The target, glyceraldehyde 3-phosphate phosphatase, has this sequence: MIKGVIFDLDNTLVDFMKMKREAINAAIHSMIDAGLRLSPEEVQERIDTIYKEKGIEFQNVFDQLLYDVFQKVDYKILSAGIIAYRRAREAALVPYPHVNITLVELVKRGLKLAVVSDAPSREAWLRLCYLNFHHIFDYVVTFEDTGERKPKPGPFRKALELLSIHPHEAVMVGDWAERDMVGAAAVGMITVFARYGDTFGTVETNANYEINDISELLAVIDNENQLPRRA

The starting design is a minibinder of 76 residues: MKKREITLEMSNKIKEYLTNFFDEEVAGEFLQVVQKSKTKEEMREALRELYLKKMGSVNESDFDTIFEVLKGVLFR

Predicted complex (target, then binder):
């Protein structure tokens, strides 16, 4: 009988890729409003080209964009873009579709809920509070709680200890096979791969289940509760 | 053994992961090493050198975790 669910936070509950896309989109619109006379689509294409040429970590993408268009950097337009990007990045932290209703259903079923995150406690709690998740989870395990990071067993064992449940009574949901699935399986948990958060094109997840939407987790739990008792 | 092509989305996710260990600037430098390295041996050596340079010493537990996680994603 499943008694608890343990989640990774980033890219499992929180759509970080959408946040990044929206931050770029906000920057584009702010630069256009400030005087960049191109369509949003053309600006996006130019940004994509710069990233392909210079790499995704190219810090001066907006500077390069404006230089390409004007043969100089217009600081009014640049500053508008940078500020819009920063504000949107900080403000647009949103859960994946159906996360809120799924968490409510898990609570209604009397399941214990925990988060296991490799982030420092300060960052993890900022994200949880941003999402209004700071009252949902019974426990949050961060790096400072164990001194270990996934796939090492410490974070998983700490979560199980705090929830007071056995590994075979717990489901681990995560988007990164080499961290979440490997780590949870090694301590004997039931593993659920969040395919919707995977950007690596992972073929072999080594998970017991894969889900394409968080709401499918409810059916996974129902199926596990109907199986013969695990040893 | 062959390194996978790193897409924009993969790069973003790898950098997000690295910010669990380092500030954003240092995480970006680690990502550049990941992007430039052609073999897993080259990546291990370059990441270790950068880790030592930035942290002053190598926390073997942290380094091994970072390398093994990234190797698993990039070299299949």
């Amino acid at each position: 009988m499943i008694k608890g669910v343990i989640f990774d936070l980033d890219n499992t509950l929180v759509d970080f890729m959408k946040m990044k896309r929206e931050a770029i989109n906000a920057a584009i619109h702010s630069m256009i409003d400030a005087g960049l006379r191109l369509s949003p689509e053309e600006v996006q294409e130019r940004i994509d080209t710069i990233y392909k040429e210079k790499g995704i970590e190219f810090q001066n993408v907006f500077d390069q964009l404006l230089y390409d268009v004007f043969q100089k950097v217009d600081y009014k337009i640049l500053s508008a873009g940078i500020i819009a990007y920063r504000r949107a990045r900080e403000a647009a932290l949103v859960p994946y579709p159906h996360v809120n209703i799924t968490l409510v259903e898990l609570v209604k079923r009397g399941l214990k809920l925990a988060v296991v995150s490799d982030a420092p406690s300060r960052e993890a709690w900022l994200r949880l509070c941003y999402l209004n998740f700071h009252h949902i989870f019974d426990y949050v395990v961060t790096f400072e709680d164990t001194g270990e990071r996934k796939p090492k067993p410490g974070p998983f064992r700490k979560a199980l200890e705090l929830l007071s449940i056995h590994p075979h009574e717990a489901v681990m949901v995560g988007d990164w096979a080499e961290r979440d699935m490997v780590g949870a399986a090694a301590v004997g948990m039931i593993t659920v791969f969040a395919r919707y958060g995977d950007t690596f094109g992972t073929v072999e997840t080594n998970a017991n289940y894969e889900i394409n939407d968080i709401s499918e987790l409810l059916a996974v739990i129902d199926n596990e509760n109907q199986l013969p008792r695990r040893a | 053994m062959k390194k996978r092509e790193i897409t924009l989305e993969m790069s973003n996710k790898i950098k997000e992961y690295l910010t669990n260990f380092f500030d954003e600037e240092v995480a970006g430098e680690f990502l550049q090493v990941v992007q430039k390295s052609k073999t897993k041996e080259e990546m291990r050596e370059a990441l270790r050198e950068l880790y030592l340079k930035k942290m002053g010493s190598v926390n073997e537990s942290d380094f091994d975790t970072i390398f093994e996680v990234l190797k698993g994603v990039l070299f299949r």

The site on the target mixes charged and nonpolar surfaces. Its loops present the acidic Asp10, Asp118 and Asp175, the basic Arg149, and the aromatic Trp176 and Phe200, while its helices contribute Met17, Lys20, Tyr51, Phe58 and Arg179. The binder meets this surface mainly with helices 1 and 4, and helix 2 touches it near target Glu57.

All structures here are computed, and every change in binding is a prediction rather than a measurement. Mutations are always in the binder, and each mutant is compared with the parent, meaning the best design up to that point.

The first mutant combines Lys13Arg, Glu16Lys, Leu31Lys and Asp62Thr, and it ranks far worse than the starting design. In the parent, binder Lys13 forms a salt bridge with target Asp175, binder Glu16 hydrogen bonds to target Asn11, binder Leu31 rests against target Glu57, and binder Asp62 pairs with target Arg149. The mutant cannot be placed reliably on the target, so its contacts are unknown. The shift toward positive charge may upset these pairings, but no one mutation can be blamed.

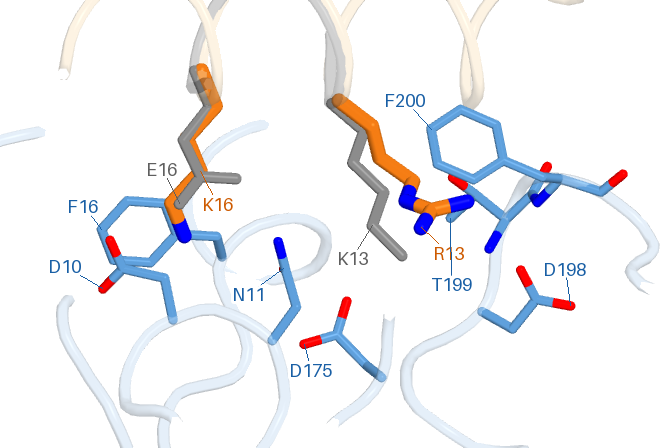
Lys13Arg and Glu16Lys laid onto the parent's pose near target Asp10, Asn11 and Asp175, with old side chains gray, new ones orange and target residues blue. Dashes in these pictures mark polar contacts in a single prediction; a bond that most other predictions lack is treated as absent in the text.

With Phe21Tyr, Leu31Phe, Val73Leu and Arg76Leu, computed binding goes down sharply. The parent sets Phe21 against target Arg149 and Val73 against target Trp176 and Phe200, while its Arg76 forms a salt bridge with target Glu178. Leucine cannot keep that bridge, and the larger side chains at the other positions may crowd the interface. Again there is no dependable model of the complex in which to check.

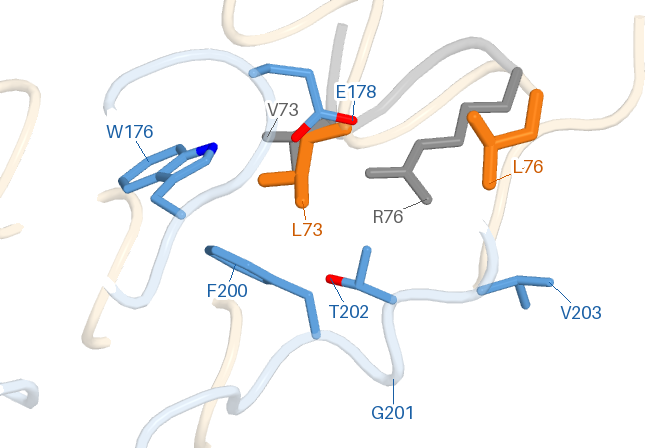
Val73Leu and Arg76Leu beside target Trp176, Glu178 and Phe200.

Glu9Asp, Lys15His and Asn20Asp together are predicted to stabilize the complex, and this mutant becomes the parent. All lie in helix 1. Binder Asp9 still touches target Thr199, and binder His15 adds target Ile56 to the lysine's contact with target Glu57. Binder Asp20 keeps the backbone hydrogen bond to target Arg149 and gains contact with target Ala119, although it brings a negative charge close to target Asp118. The added packing may outweigh that repulsion, but the contacts do not show which mutation helps.

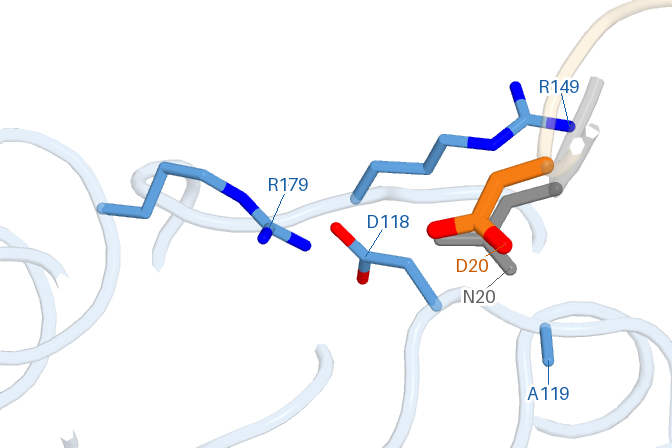
Asn20Asp among target Asp118, Ala119, Arg149 and Arg179.

The mutant carrying Asn12Met, Gly28Ala, Phe30His and Lys71Arg ranks better, and all four mutations are carried forward. In helix 1, binder Asn12 touches target Met17 and Ile56 and hydrogen bonds to target Lys20. Methionine there lies against target Met17, Lys20, Ile24 and Phe58, and bonds to that lysine through its backbone. A long, flexible, nonpolar side chain plausibly suits this largely hydrophobic patch. In helix 2, binder Ala28 makes firmer contact with target Glu57 than glycine does and may share the credit, while binder His30 and Arg71 make no lasting contact with the target.

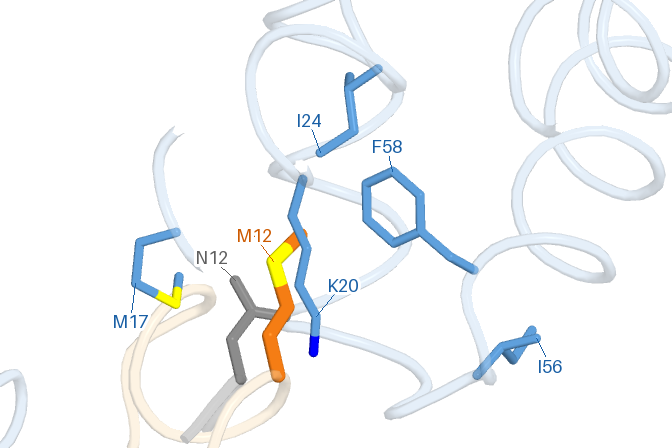
Asn12Met with target Met17, Lys20, Ile24, Ile56 and Phe58.

Met55Glu in helix 3 and Ile66Met in helix 4 send computed binding up, making this mutant the parent. Neither position holds a steady contact with the target before or after. Binder Thr65 does come to rest on target Arg149, perhaps through a small adjustment of helix 4, but the contacts leave the gain largely unexplained.

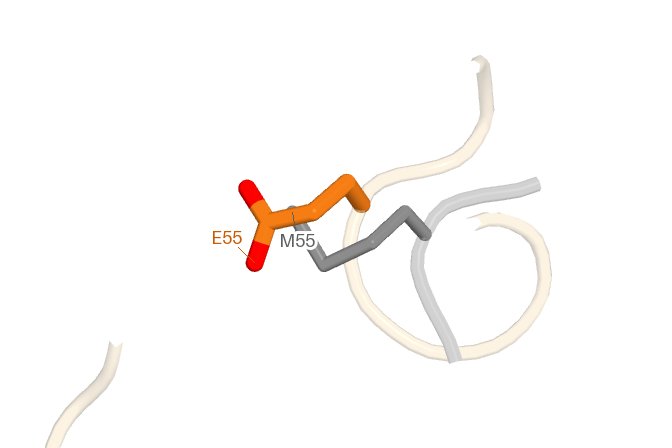
Met55Glu, with no target residue close enough to be drawn.

Leu8Pro, Met12Glu, Lys13Gly and Leu52Lys are predicted to destabilize the complex severely. The binder adopts a different pose. Its position 8 loses target Asp48 and Tyr51, its Glu12 leaves the hydrophobic patch to pair with target Lys152, and its Gly13 has no side chain to offer target Asp175. Binder position 52 stays out of the interface. Proline and glycine both tend to weaken helices, so helix 1 may suffer in shape as well as in contacts.

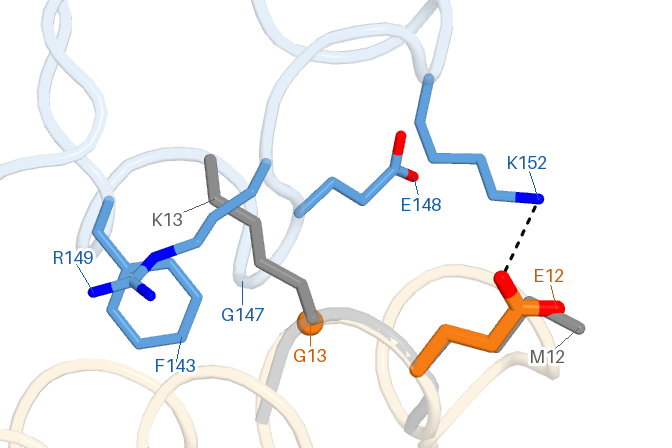
Lys13Gly and Met12Glu near target Phe143, Arg149 and Lys152, with the parent laid onto the mutant's pose.

Pairing Glu5Tyr with Asp62Leu gives a mutant that ranks worse. Binder Tyr5, in the loop before helix 1, only grazes target Lys52. In helix 4, binder Leu62 gives up the aspartate's salt bridge with target Arg149 and leans on target Phe143 instead. The new nonpolar contact seems a poor exchange for the charge pair.

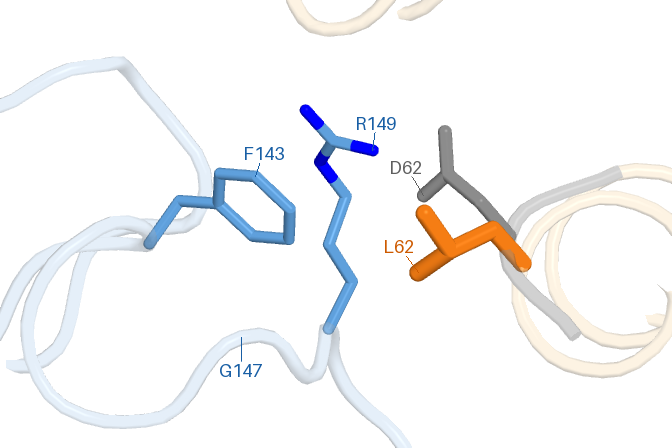
Asp62Leu next to target Phe143, Gly147 and Arg149.

When Lys13Ser and Glu16Tyr are introduced, computed binding falls steeply. The parent's Lys13 pairs with target Asp175, hydrogen bonds to the backbone of target Asp175 and Gly197, and runs along target Trp176, Thr199 and Phe200. Serine is too short for most of this, and manages only a hydrogen bond to target Thr199 and contact with target Phe200. Binder Tyr16 removes a like charge near target Asp10 and hydrogen bonds to target Asp10 and Arg127 in place of Asn11. That looks reasonable by itself, so the missing lysine is the likelier cause.

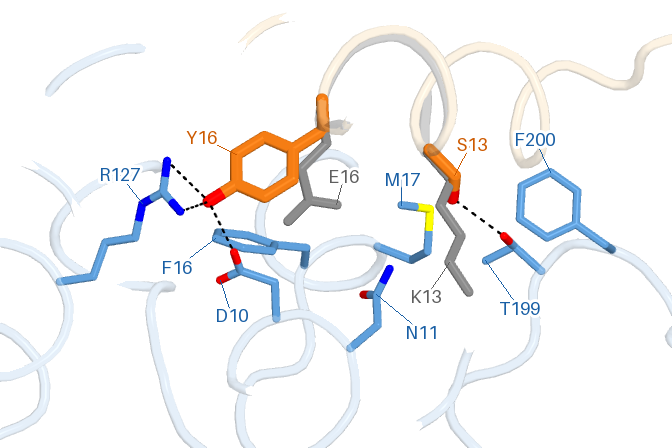
Lys13Ser and Glu16Tyr with target Asp10, Phe16, Arg127, Thr199 and Phe200.

The Met10Gln and Gln32Arg mutant ranks worse than the parent. Binder Gln10 stays against target Phe200 and adds a hydrogen bond to the backbone of target Thr199. In helix 2, binder Arg32 trades a hydrogen bond to the backbone of target Lys54 for a salt bridge with target Glu57. Meanwhile binder Leu8, Asp9 and Met12 each lose some packing. New polar contacts must repay the cost of shedding water, and these may not cover both that and the losses along helix 1.

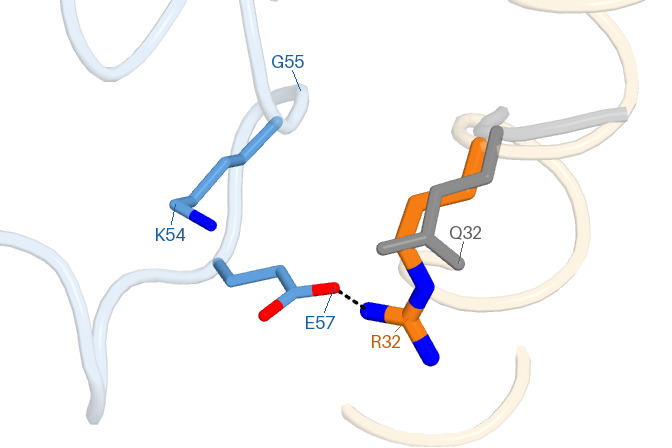
Gln32Arg near target Lys54, Gly55 and Glu57.

For Asp9Val, Met12Glu and Lys13Ser, the prediction is a large destabilization of the complex. These helix 1 positions tie the parent to target Met17, Phe58, Asp175 and Thr199, among others. No trustworthy pose emerges for the mutant, but the result is consistent with the earlier mutants that replace binder Met12 or Lys13.

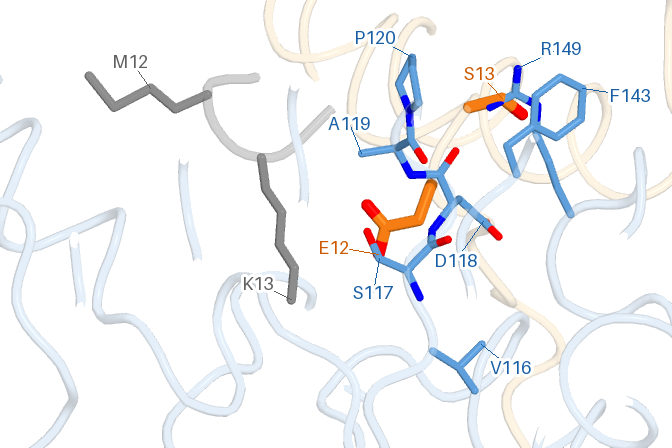
Lys13Ser and Met12Glu laid onto the parent's pose, with target Asp118, Ala119, Phe143 and Arg149.

Asp20His with Val69Tyr ranks far worse. In the current parent, Asp20 sits near the acidic target Asp10 and Asp118 but also forms a salt bridge with target Arg179, and binder Val69 fits against that arginine and target Trp176. Histidine would forfeit the bridge, and tyrosine may be too large for the valine's space. Both ideas are tentative because the mutant's placement is uncertain.

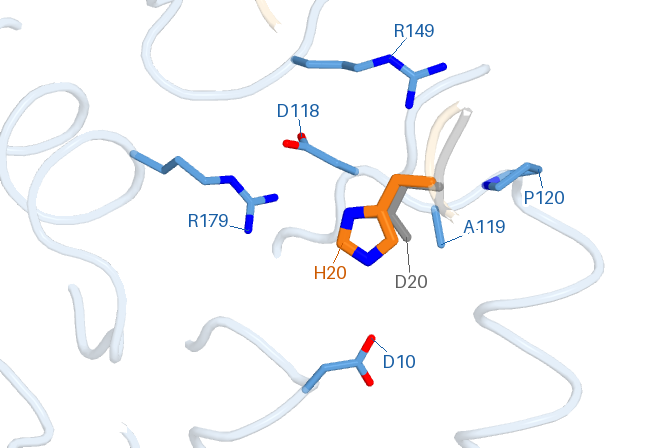
Asp20His laid onto the parent's pose among target Asp10, Asp118, Arg149 and Arg179.

With Met12Glu, Gln32Glu and Gly72Arg, computed binding goes down. Binder Glu12 gains a salt bridge with target Lys20 but no longer reaches the target's Tyr51 and Phe58 rings. Binder Glu32 loses the glutamine's hydrogen bond to target Lys54, while binder Arg72 settles against target Glu178. A charge pair at position 12 appears not to replace nonpolar coverage, though the loss at position 32 may also count.

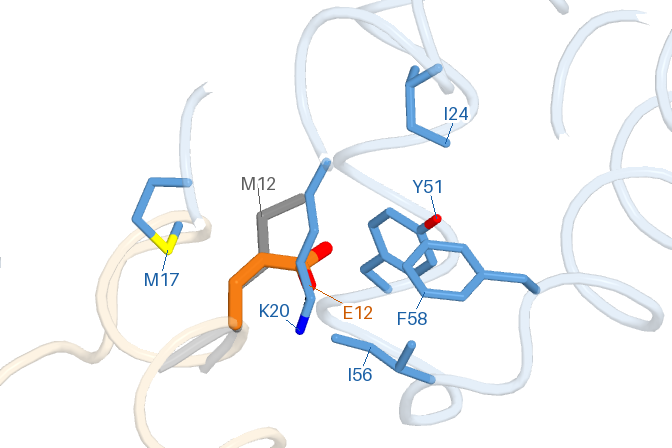
Met12Glu beside target Met17, Lys20, Tyr51 and Phe58.

Arg4Val and Glu24Tyr are predicted to destabilize the complex greatly. The parent's Arg4 reaches from its opening loop to hydrogen bond with the backbone of target Phe200, whereas valine makes no stable contact. In helix 2, binder Tyr24 touches target Gln59 but gives up the glutamate's salt bridge with target Arg89. Either loss could matter, and removing the like charge near target Glu57 apparently does not compensate.

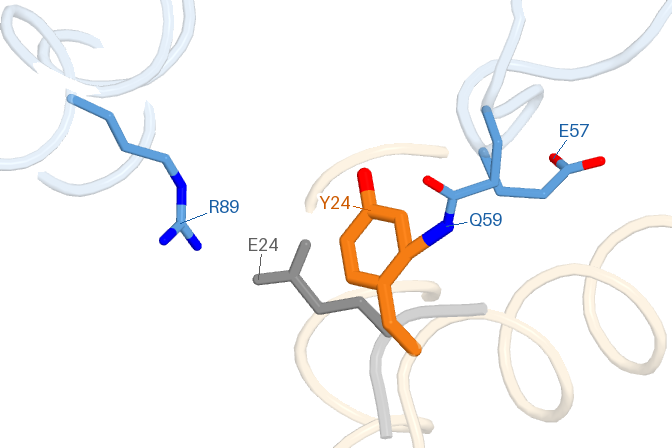
Glu24Tyr with target Glu57, Gln59 and Arg89.

A mutant bearing Arg4Lys, Lys13Ser, Val69Ile and Val73Ile ranks far below the parent. The conservative mutations keep their contacts: binder Lys4 still bonds to the backbone of target Phe200, and both isoleucines still meet target Trp176. Binder Ser13 again lacks the lysine's links to target Asp175 and Gly197, which makes it the main suspect, although it is not tested alone.

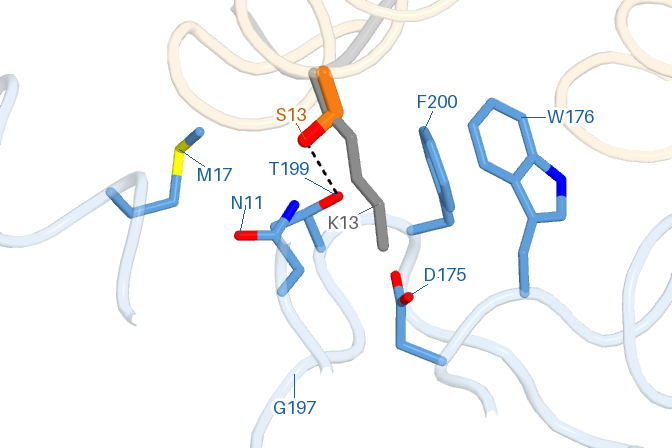
Lys13Ser near target Asp175, Trp176, Gly197, Thr199 and Phe200.

Asp9Asn and Met12Val lower computed binding. Binder Asn9 touches target Met17 and Thr199 just as the aspartate does. Binder Val12 meets target Met17 and Ile56 but loses target Lys20, Tyr51 and Phe58. This suggests that position 12 needs length as well as nonpolar character.

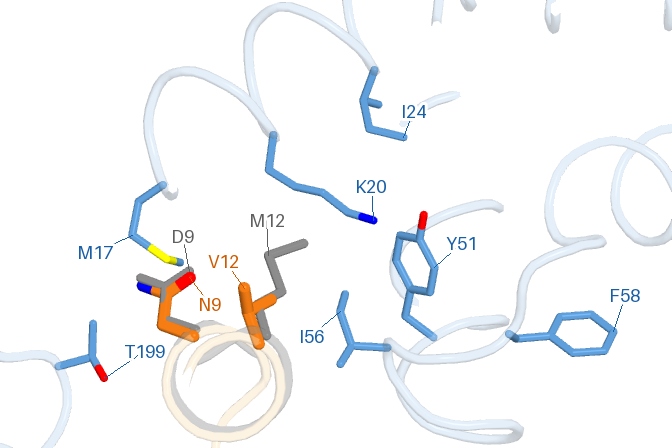
Met12Val and Asp9Asn with target Met17, Tyr51, Ile56, Phe58 and Thr199.

The combination of Met12Ile, Gln35Trp, Val69Ile and Val73Leu ranks worse. Like valine, binder Ile12 touches target Ile56 and misses target Tyr51 and Phe58. Both residues branch close to the backbone, which limits reach and suits a helix less well than methionine does. Binder Trp35 gains packing against target Tyr51, Lys52 and Gly55, and binder Ile69 adds target Glu178, but binder Leu73 loses target Trp176. The losses at positions 12 and 73 probably outweigh the additions.

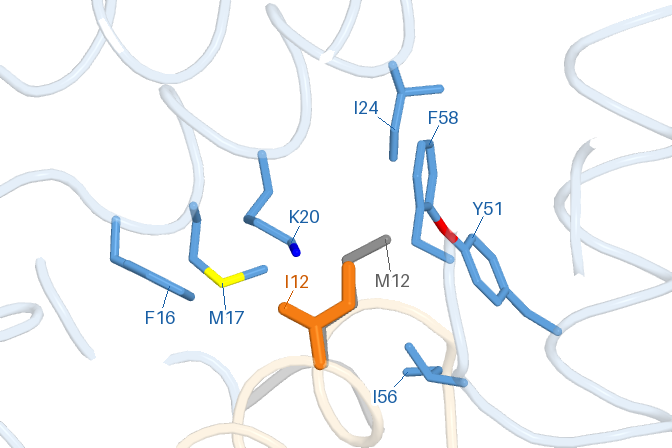
Met12Ile among target Met17, Lys20, Tyr51, Ile56 and Phe58.

The best design overall is the parent established by Met55Glu and Ile66Met, which also carries Glu9Asp, Asn12Met, Lys15His, Asn20Asp, Gly28Ala, Phe30His and Lys71Arg. It ranks far better than the starting design, and its interface is predicted with confidence.

Its sequence is: MKKREITLDMSMKIHEYLTDFFDEEVAAEHLQVVQKSKTKEEMREALRELYLKKEGSVNESDFDTMFEVLRGVLFR

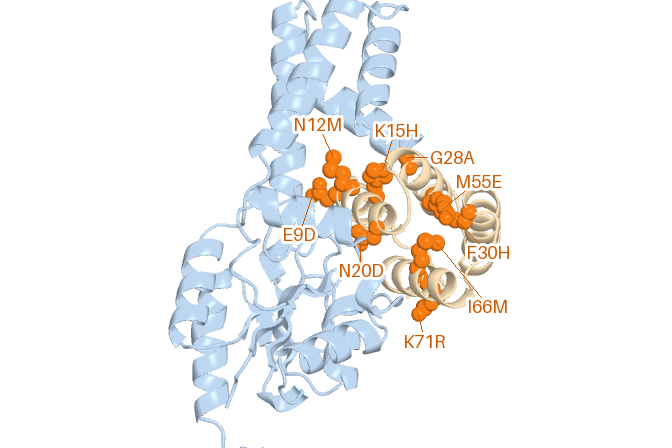
The whole final complex, with the target pale blue, the binder pale orange and the side chains that differ from the start as orange spheres.

The predictions favor a binder anchored by helix 1, though every mutant changes several residues and so each positional preference is an inference. The most consistent is lysine at binder position 13, which is long enough to lie along target Trp176 and Phe200 and deliver its charge to target Asp175. Every mutant with arginine, serine or glycine there ranks far worse. At binder position 12, the long, unbranched methionine spans target Met17, Lys20, Tyr51 and Phe58, and designs with it outrank those with asparagine, glutamate, valine or isoleucine.

Around that anchor, the models favor acidic residues facing the target's arginines: binder Asp20 with target Arg179, binder Glu24 with target Arg89, and binder Asp62 with target Arg149. They also favor keeping binder Arg4 and Gln32 as hydrogen bond partners for the target backbone, nonpolar binder Met10 against target Phe200, and compact valines at binder positions 69 and 73 against target Trp176. They disfavor proline or glycine in helix 1, extra bulk at those valines, and trading an existing salt bridge for a nonpolar contact.